# Side-chain swaps in a minibinder against a bacterial DUF3768 protein

The starting design is a 63-residue minibinder that lays two helices against a bacterial DUF3768 domain-containing protein, mostly along its loops. All structures and binding outcomes described here are computed rather than measured.

Target sequence: MLTTHNPAKIAALNDAARKSFSGCRVYMTPGVQALYQTQAIAARVQAYDDFNQRNDPYGEHDFGSFEFCGETIFWKIEYYDLDFQMHSLDPSDPDITARVLTIMLGHEY

Starting binder sequence: QNLFSPAFRRQAERFRDFLLKGGTKQSPEKIENYIKKMGEYYGFSKEEVEALRELYLLVKALR

The predicted pose of the binder on its target:
């Protein structure tokens, strides 16, 4: 089957997963957990909207960073096949894509 | 004339990123099967599929 590239659909799926923590696995690294601010950090990730051409050149909304209590927090969404063996063939198709949202410190990236 | 579709360019970048983040640790058989699946899914030309194989070998050699 031939499909077209659709960054707007990918961004919509990523935004929905990030804002709700539904439709993805959410992981916080030990470094983030050690800040003892997981609810506040999660809320900042869910509210994130600072996308521009410089930090999000493909318009997929799959990565961001922000400052929190003197720390740089990174978040990213990765796309796996449903068996977690390889990268998803098509991040715009949730029927074949497992999303993992990871929240980490800048030095853990 | 442009030999590579826009879909190919974006998927090649995603594949390159996967390889650079440790994907070259996967067996060569798994990588070849993935390249074939990608080519079938997107309808890539023979030249596009071969370019993915060359990308794999290049990144593997740089490690």
């Amino acid at each position: 089957m031939l499909t077209t590239h659709n960054p707007a659909k990918i961004a919509a799926l990523n935004d929905a997963a990030r804002k709700s923590f539904s439709g993805c696995r959410v992981y916080m690294t030990p470094g983030v957990q050690a800040l003892y601010q997981t609810q506040a950090i999660a809320a900042r990730v869910q509210a994130y909207d600072d996308f521009n051409q410089r930090n999000d050149p493909y318009g997929e909304h799959d990565f961001g960073s922000f400052e929190f209590c003197g720390e740089t927090i990174f978040w990213k969404i990765e796309y796996y096949d449903l068996d977690f063996q390889m990268h998803s063939l098509d991040p715009s198709d949730p029927d074949i894509t497992a999303r993992v949202l990871t929240i980490m410190l800048g030095h853990e990236y | 004339q442009n030999l590579f579709s826009p879909a190919f360019r974006r998927q090649a970048e995603r594949f390159r990123d996967f390889l650079l983040k440790g994907g070259t640790k996967q067996s060569p058989e798994k990588i070849e099967n993935y390249i074939k699946k990608m080519g079938e899914y997107y309808g890539f030309s023979k030249e596009e599929v071969e370019a993915l194989r060359e990308l794999y070998l290049l990144v593997k050699a740089l490690r």

On the binder's first helix, Arg10 and Arg14 form salt bridges with target Glu60, Glu13 hydrogen-bonds to target Tyr58, and Phe18 rests against target Met86 and His87. The second helix follows the target loop from Gln85 to Asp90, with binder Tyr34, Lys37, Met38 and Tyr42 gathered around target Leu89. Each trial makes one swap in the parent, the best design so far, and is judged against it.

## Trial 1: Phe18 to Leu

Swapping Phe18 to Leu in the first helix leaves predicted binding about the same. Leucine touches target Met86 and His87 as the ring does, although binder Glu13 no longer leans on target Tyr58. An aliphatic side chain appears adequate here, but the parent keeps Phe18.

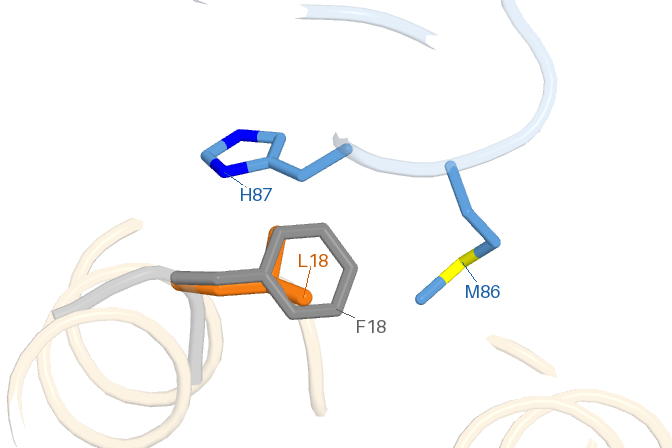
Phe18 to Leu, with the old side chain in gray, the new one in orange, and target Met86 and His87 in blue. Dashes in these pictures mark polar contacts in a single prediction; the description keeps to bonds found in a majority of the models.

## Trial 2: Tyr41 to Lys

Changing Tyr41 to Lys in the second helix is predicted to impair binding severely. The tyrosine hydrogen-bonds to target Asp90 and lies against both it and target Ile96. Lysine might seem a natural partner for aspartate, but a flexible chain probably cannot replace the ring's broad surface. The variant cannot be placed reliably, and Tyr41 stays.

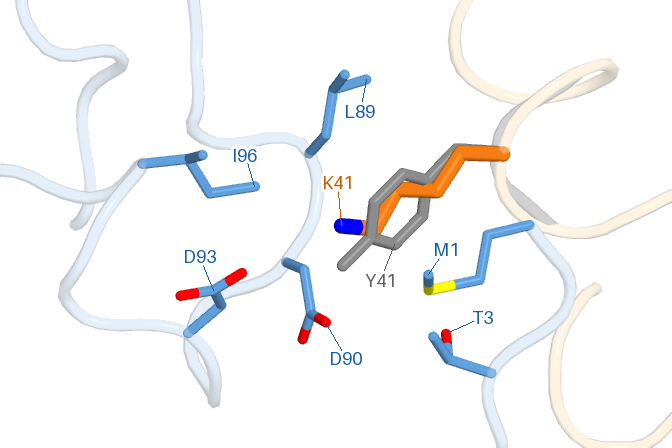
Tyr41 to Lys, overlaid on the parent's pose, with target Met1, Thr3, Leu89, Asp90, Asp93 and Ile96.

## Trial 3: Glu40 to Asp

The calculation is essentially indifferent to Glu40 to Asp. Neither acid makes lasting contact with the target from this second-helix position, which may be why shortening it matters little. Binder Tyr42 gains a contact with target Thr3, but the swap is not kept.

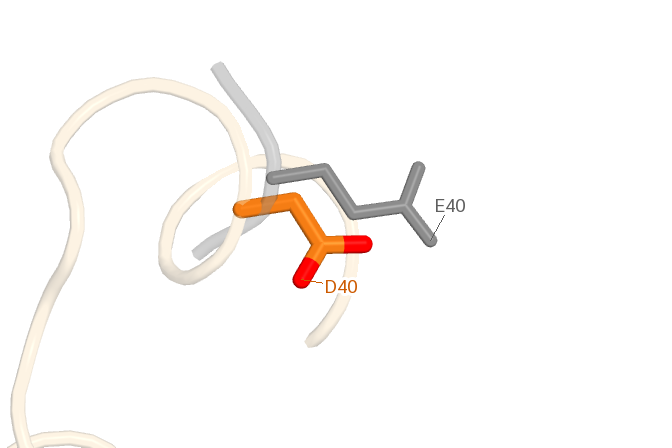
Glu40 to Asp, with no target residue near enough to be drawn.

## Trial 4: Tyr42 to Phe

Tyr42 to Phe, in the second helix, is disfavored by the calculation. The tyrosine sits against target Leu89 and hydrogen-bonds to its backbone. Phenylalanine lacks only the hydroxyl, which suggests that this bond matters, though the variant's pose is too uncertain to confirm it. The parent is unchanged.

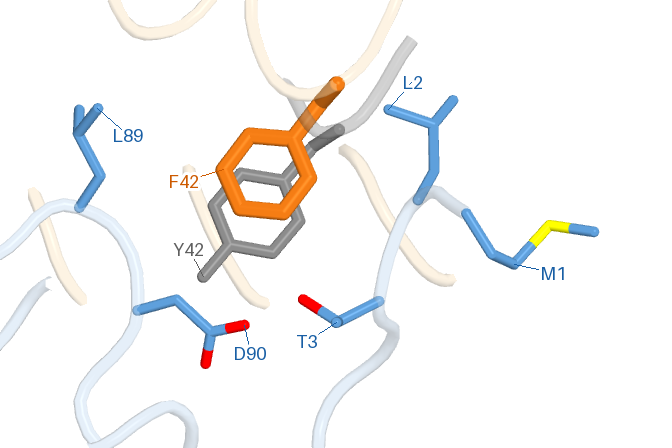
Tyr42 to Phe, beside target Met1, Leu2, Thr3, Leu89 and Asp90.

## Trial 5: Arg14 to Pro

The swap of Arg14 to Pro is predicted to diminish binding. Besides pairing with target Glu60, the arginine touches target His87 and Pro91. Proline has no such reach and lacks the backbone NH that a helix relies on, so it may also distort the first helix. No dependable model of the complex emerges, and the swap is dropped.

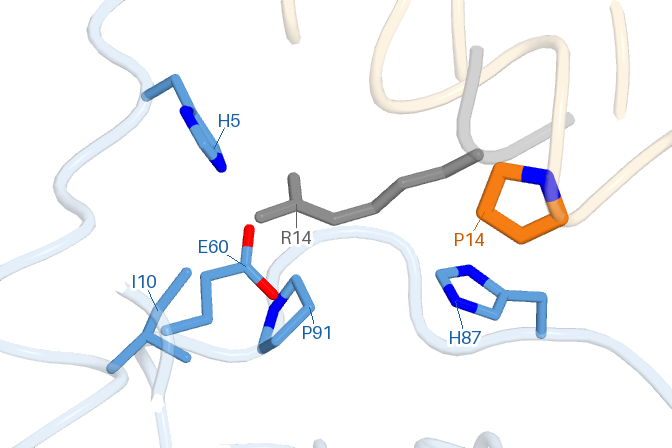
Arg14 to Pro, among target His5, Ile10, Glu60, His87 and Pro91.

## Trial 6: Tyr34 to Leu

Tyr34 to Leu is strongly disfavored by the calculation. From the second helix, the tyrosine spans target Met86, His87 and Leu89 and hydrogen-bonds to the His87 backbone. Leucine's smaller, nonpolar side chain probably cannot hold this stretch of loop, although how the variant sits is unresolved. Tyr34 remains.

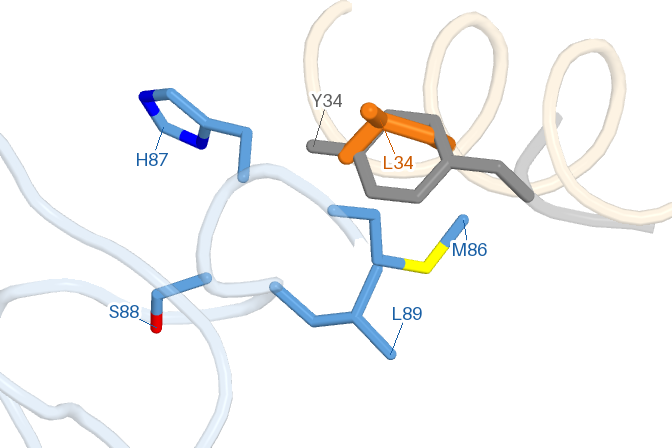
Tyr34 to Leu, facing target Met86, His87, Ser88 and Leu89.

## Trial 7: Lys30 to Arg

Predicted binding hardly moves on changing Lys30 to Arg in the second helix. Arginine preserves the hydrogen bond to target Gln85 and also settles against that residue and target Met86. The added contact brings no evident advantage, so the parent retains lysine.

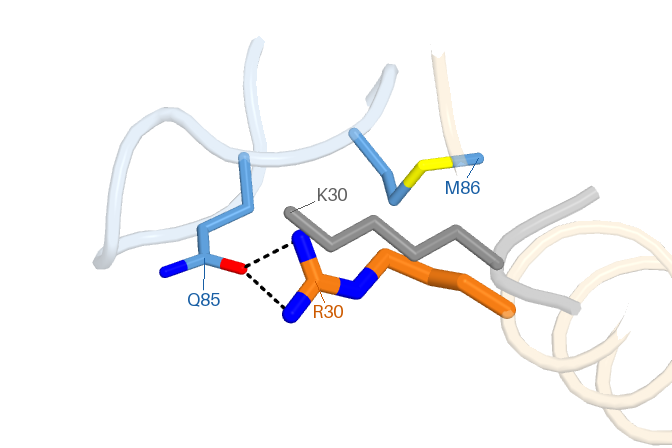
Lys30 to Arg, next to target Gln85 and Met86.

## Trial 8: Arg10 to Tyr

Arg10 to Tyr, in the first helix, is roughly neutral in the calculation. The tyrosine still touches target His5, leaves target Tyr58, and meets target Glu60 with packing and a hydrogen bond in place of a salt bridge.

Other contacts shift too. Binder Arg14 loses its own salt bridge and bonds to the backbone of target Ser88, binder Tyr34 moves its bond from the backbone to the side chain of target His87, and binder Glu13 stops resting on target Tyr58. Gains and losses seem to cancel, and Arg10 stays.

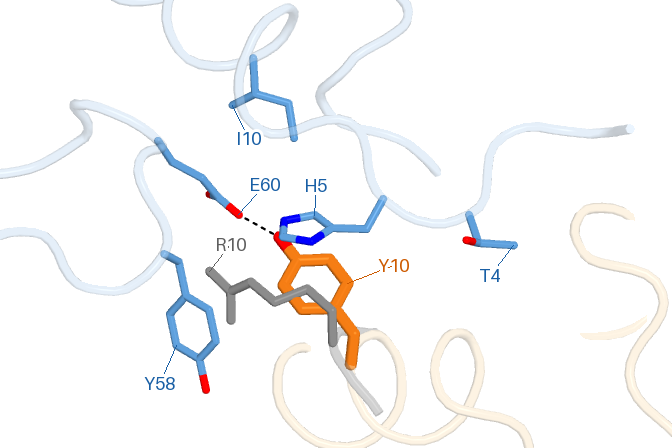
Arg10 to Tyr, with target Thr4, His5, Ile10, Tyr58 and Glu60.

## Trial 9: Tyr42 to Trp

Changing Tyr42 to Trp is predicted to improve binding. Tryptophan keeps the contact with target Leu89 and the bond to its backbone, while extending to target Thr3, Thr4, His5 and Asp90. Set beside the phenylalanine result, this suggests that the site rewards a hydrogen-bond donor and has room for a larger ring. The Trp42 design becomes the parent.

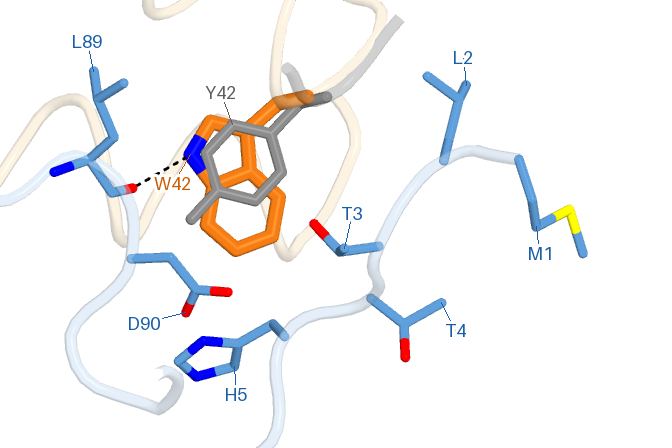
Tyr42 to Trp, beside target Met1 through His5, Leu89 and Asp90.

## Trial 10: Ala7 to Thr

Ala7 to Thr, early in the first helix, is favored by the calculation. Alanine only grazes target His5, whereas threonine fits against target Thr4 and His5 and hydrogen-bonds to the His5 backbone. A little more bulk and a hydroxyl appear to secure the target's N-terminal segment. Thr7 is carried forward.

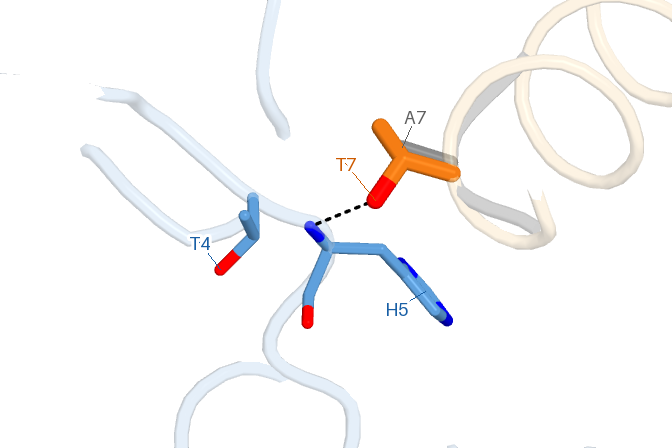
Ala7 to Thr, next to target Thr4 and His5.

## Trial 11: Phe18 to Tyr

Swapping Phe18 to Tyr makes no appreciable difference to predicted binding. Either ring lies against target Met86 and His87, and the added hydroxyl finds no hydrogen-bond partner on the target. As with leucine, nonpolar contact seems to be what counts. Phe18 is retained.

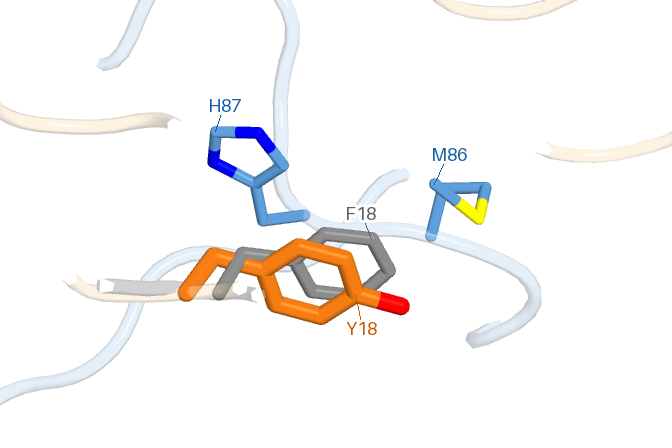
Phe18 to Tyr, alongside target Met86 and His87.

## Trial 12: Arg14 to Tyr

The swap of Arg14 to Tyr is predicted to boost binding greatly. In this parent, the arginine pairs with target Glu60 and touches target Pro91. Tyrosine engages Glu60 by a hydrogen bond instead and nestles among target His5, Tyr79, His87 and Pro91. An aromatic side chain plausibly fills this ring-lined site better while still satisfying the acid.

Elsewhere, binder Gln26 gains a bond to the backbone of target Gln85, and binder Lys21 no longer lies near the like charge of target Lys76. Both changes may contribute. Tyr14 joins the parent.

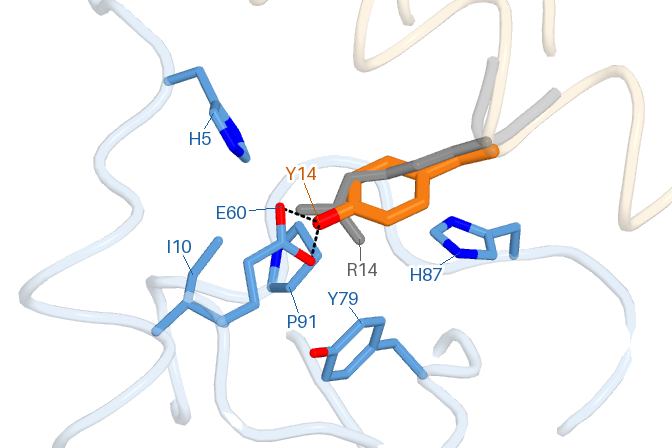
Arg14 to Tyr, among target His5, Ile10, Glu60, Tyr79, His87 and Pro91.

## Trial 13: Met38 to Glu

Met38 to Glu, in the second helix, is predicted to diminish binding sharply. Methionine makes a hydrophobic contact with target Leu89. A carboxylate there would probably have to shed water with no compensating partner, though the variant yields no trustworthy arrangement to inspect. Met38 stays.

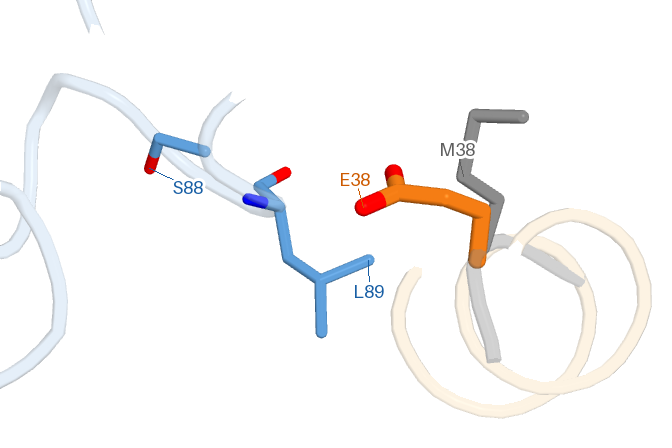
Met38 to Glu, overlaid on the parent's pose, with target Ser88 and Leu89.

## Trial 14: Tyr34 to Leu

Made in the current parent, Tyr34 to Leu is again heavily disfavored by the calculation. Here the tyrosine covers target Met86, His87 and Leu89 and bonds to the backbone of target His87 and Ser88. Leucine retains only the Met86 contact, and binder Lys30 loses its bond to target Gln85. The gains elsewhere apparently cannot offset this loosened loop, so Tyr34 is kept.

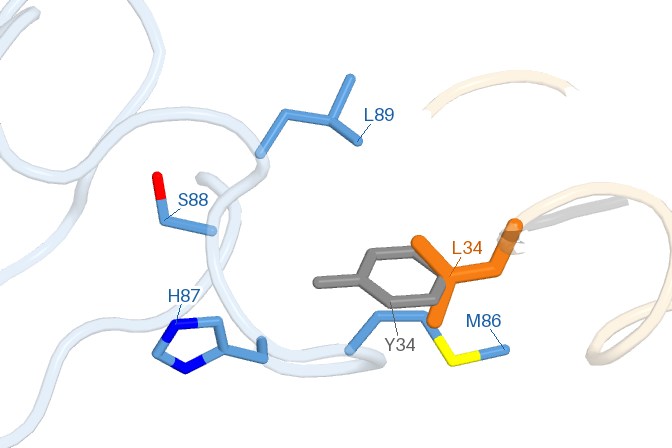
Tyr34 to Leu, beside target Met86, His87, Ser88 and Leu89.

## Trial 15: Tyr34 to Trp

With Tyr34 to Trp, predicted binding is about level with the parent's. Tryptophan covers the same target residues and keeps the backbone bond to target His87, though not to Ser88, while binder Ile31 comes to touch target Met86. A large ring bearing a donor seems to supply what leucine lacks. The parent stays as it is.

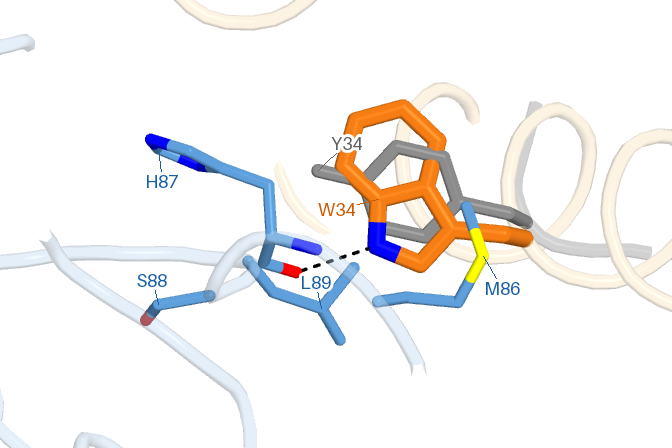
Tyr34 to Trp, facing target Met86, His87, Ser88 and Leu89.

## Trial 16: Glu13 to Leu

Glu13 to Leu, in the first helix, has little effect on computed binding. Leucine gives up the hydrogen bond to target Tyr58 but still lies against that residue. Either the bond is worth little or nonpolar contact makes up for it. The swap is not carried forward.

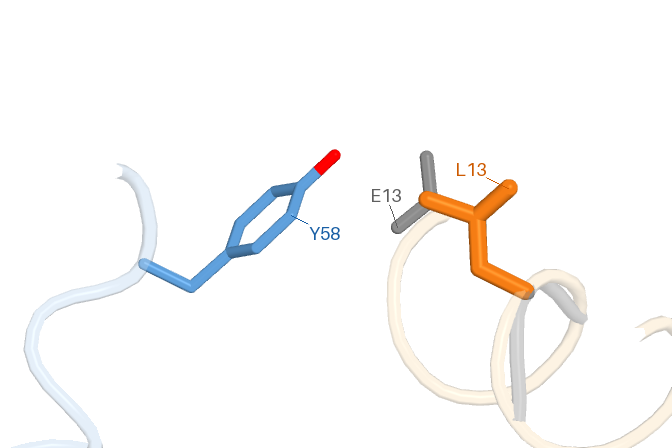
Glu13 to Leu, next to target Tyr58.

## The design with Ala7 to Thr, Arg14 to Tyr and Tyr42 to Trp

The best design combines these three swaps and is predicted to bind far better than the start. All three new side chains touch target His5, to which binder Gln11 also hydrogen-bonds. Binder Lys21 forms a salt bridge with target Glu78, and the interface is modelled with confidence.

Final binder sequence: QNLFSPTFRRQAEYFRDFLLKGGTKQSPEKIENYIKKMGEYWGFSKEEVEALRELYLLVKALR

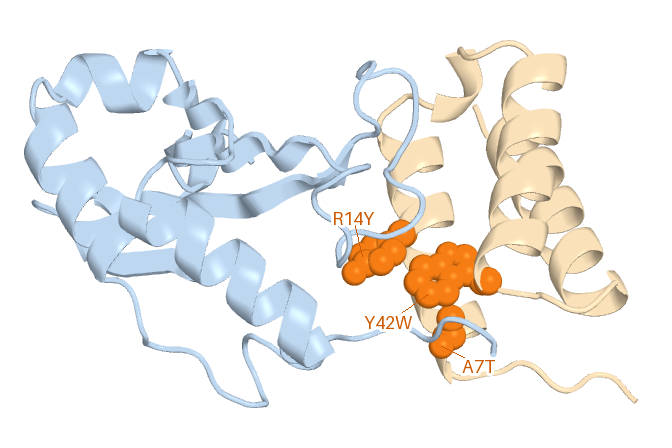
The whole final complex, with the target in pale blue, the binder in pale orange, and the side chains that differ from the start as orange spheres.

## What this target wants from a binder

The predictions favor large aromatic side chains that also donate a hydrogen bond. On the binder, that means tyrosine at 14, reaching target Glu60; tyrosine or tryptophan at 34, along the target loop from Met86 to Leu89; tyrosine at 41, against target Asp90; and tryptophan at 42, between target Leu89 and the N-terminal segment. They also favor threonine at 7, bonded to the backbone of target His5, and nonpolar methionine at 38, against target Leu89.

Binder positions 10, 13, 18, 30 and 40 tolerate the swaps tried, without predicted gain. The calculation disfavors removing the donor at 42, trading the ring for leucine at 34 or lysine at 41, placing an acid at 38, and putting proline into the helix at 14.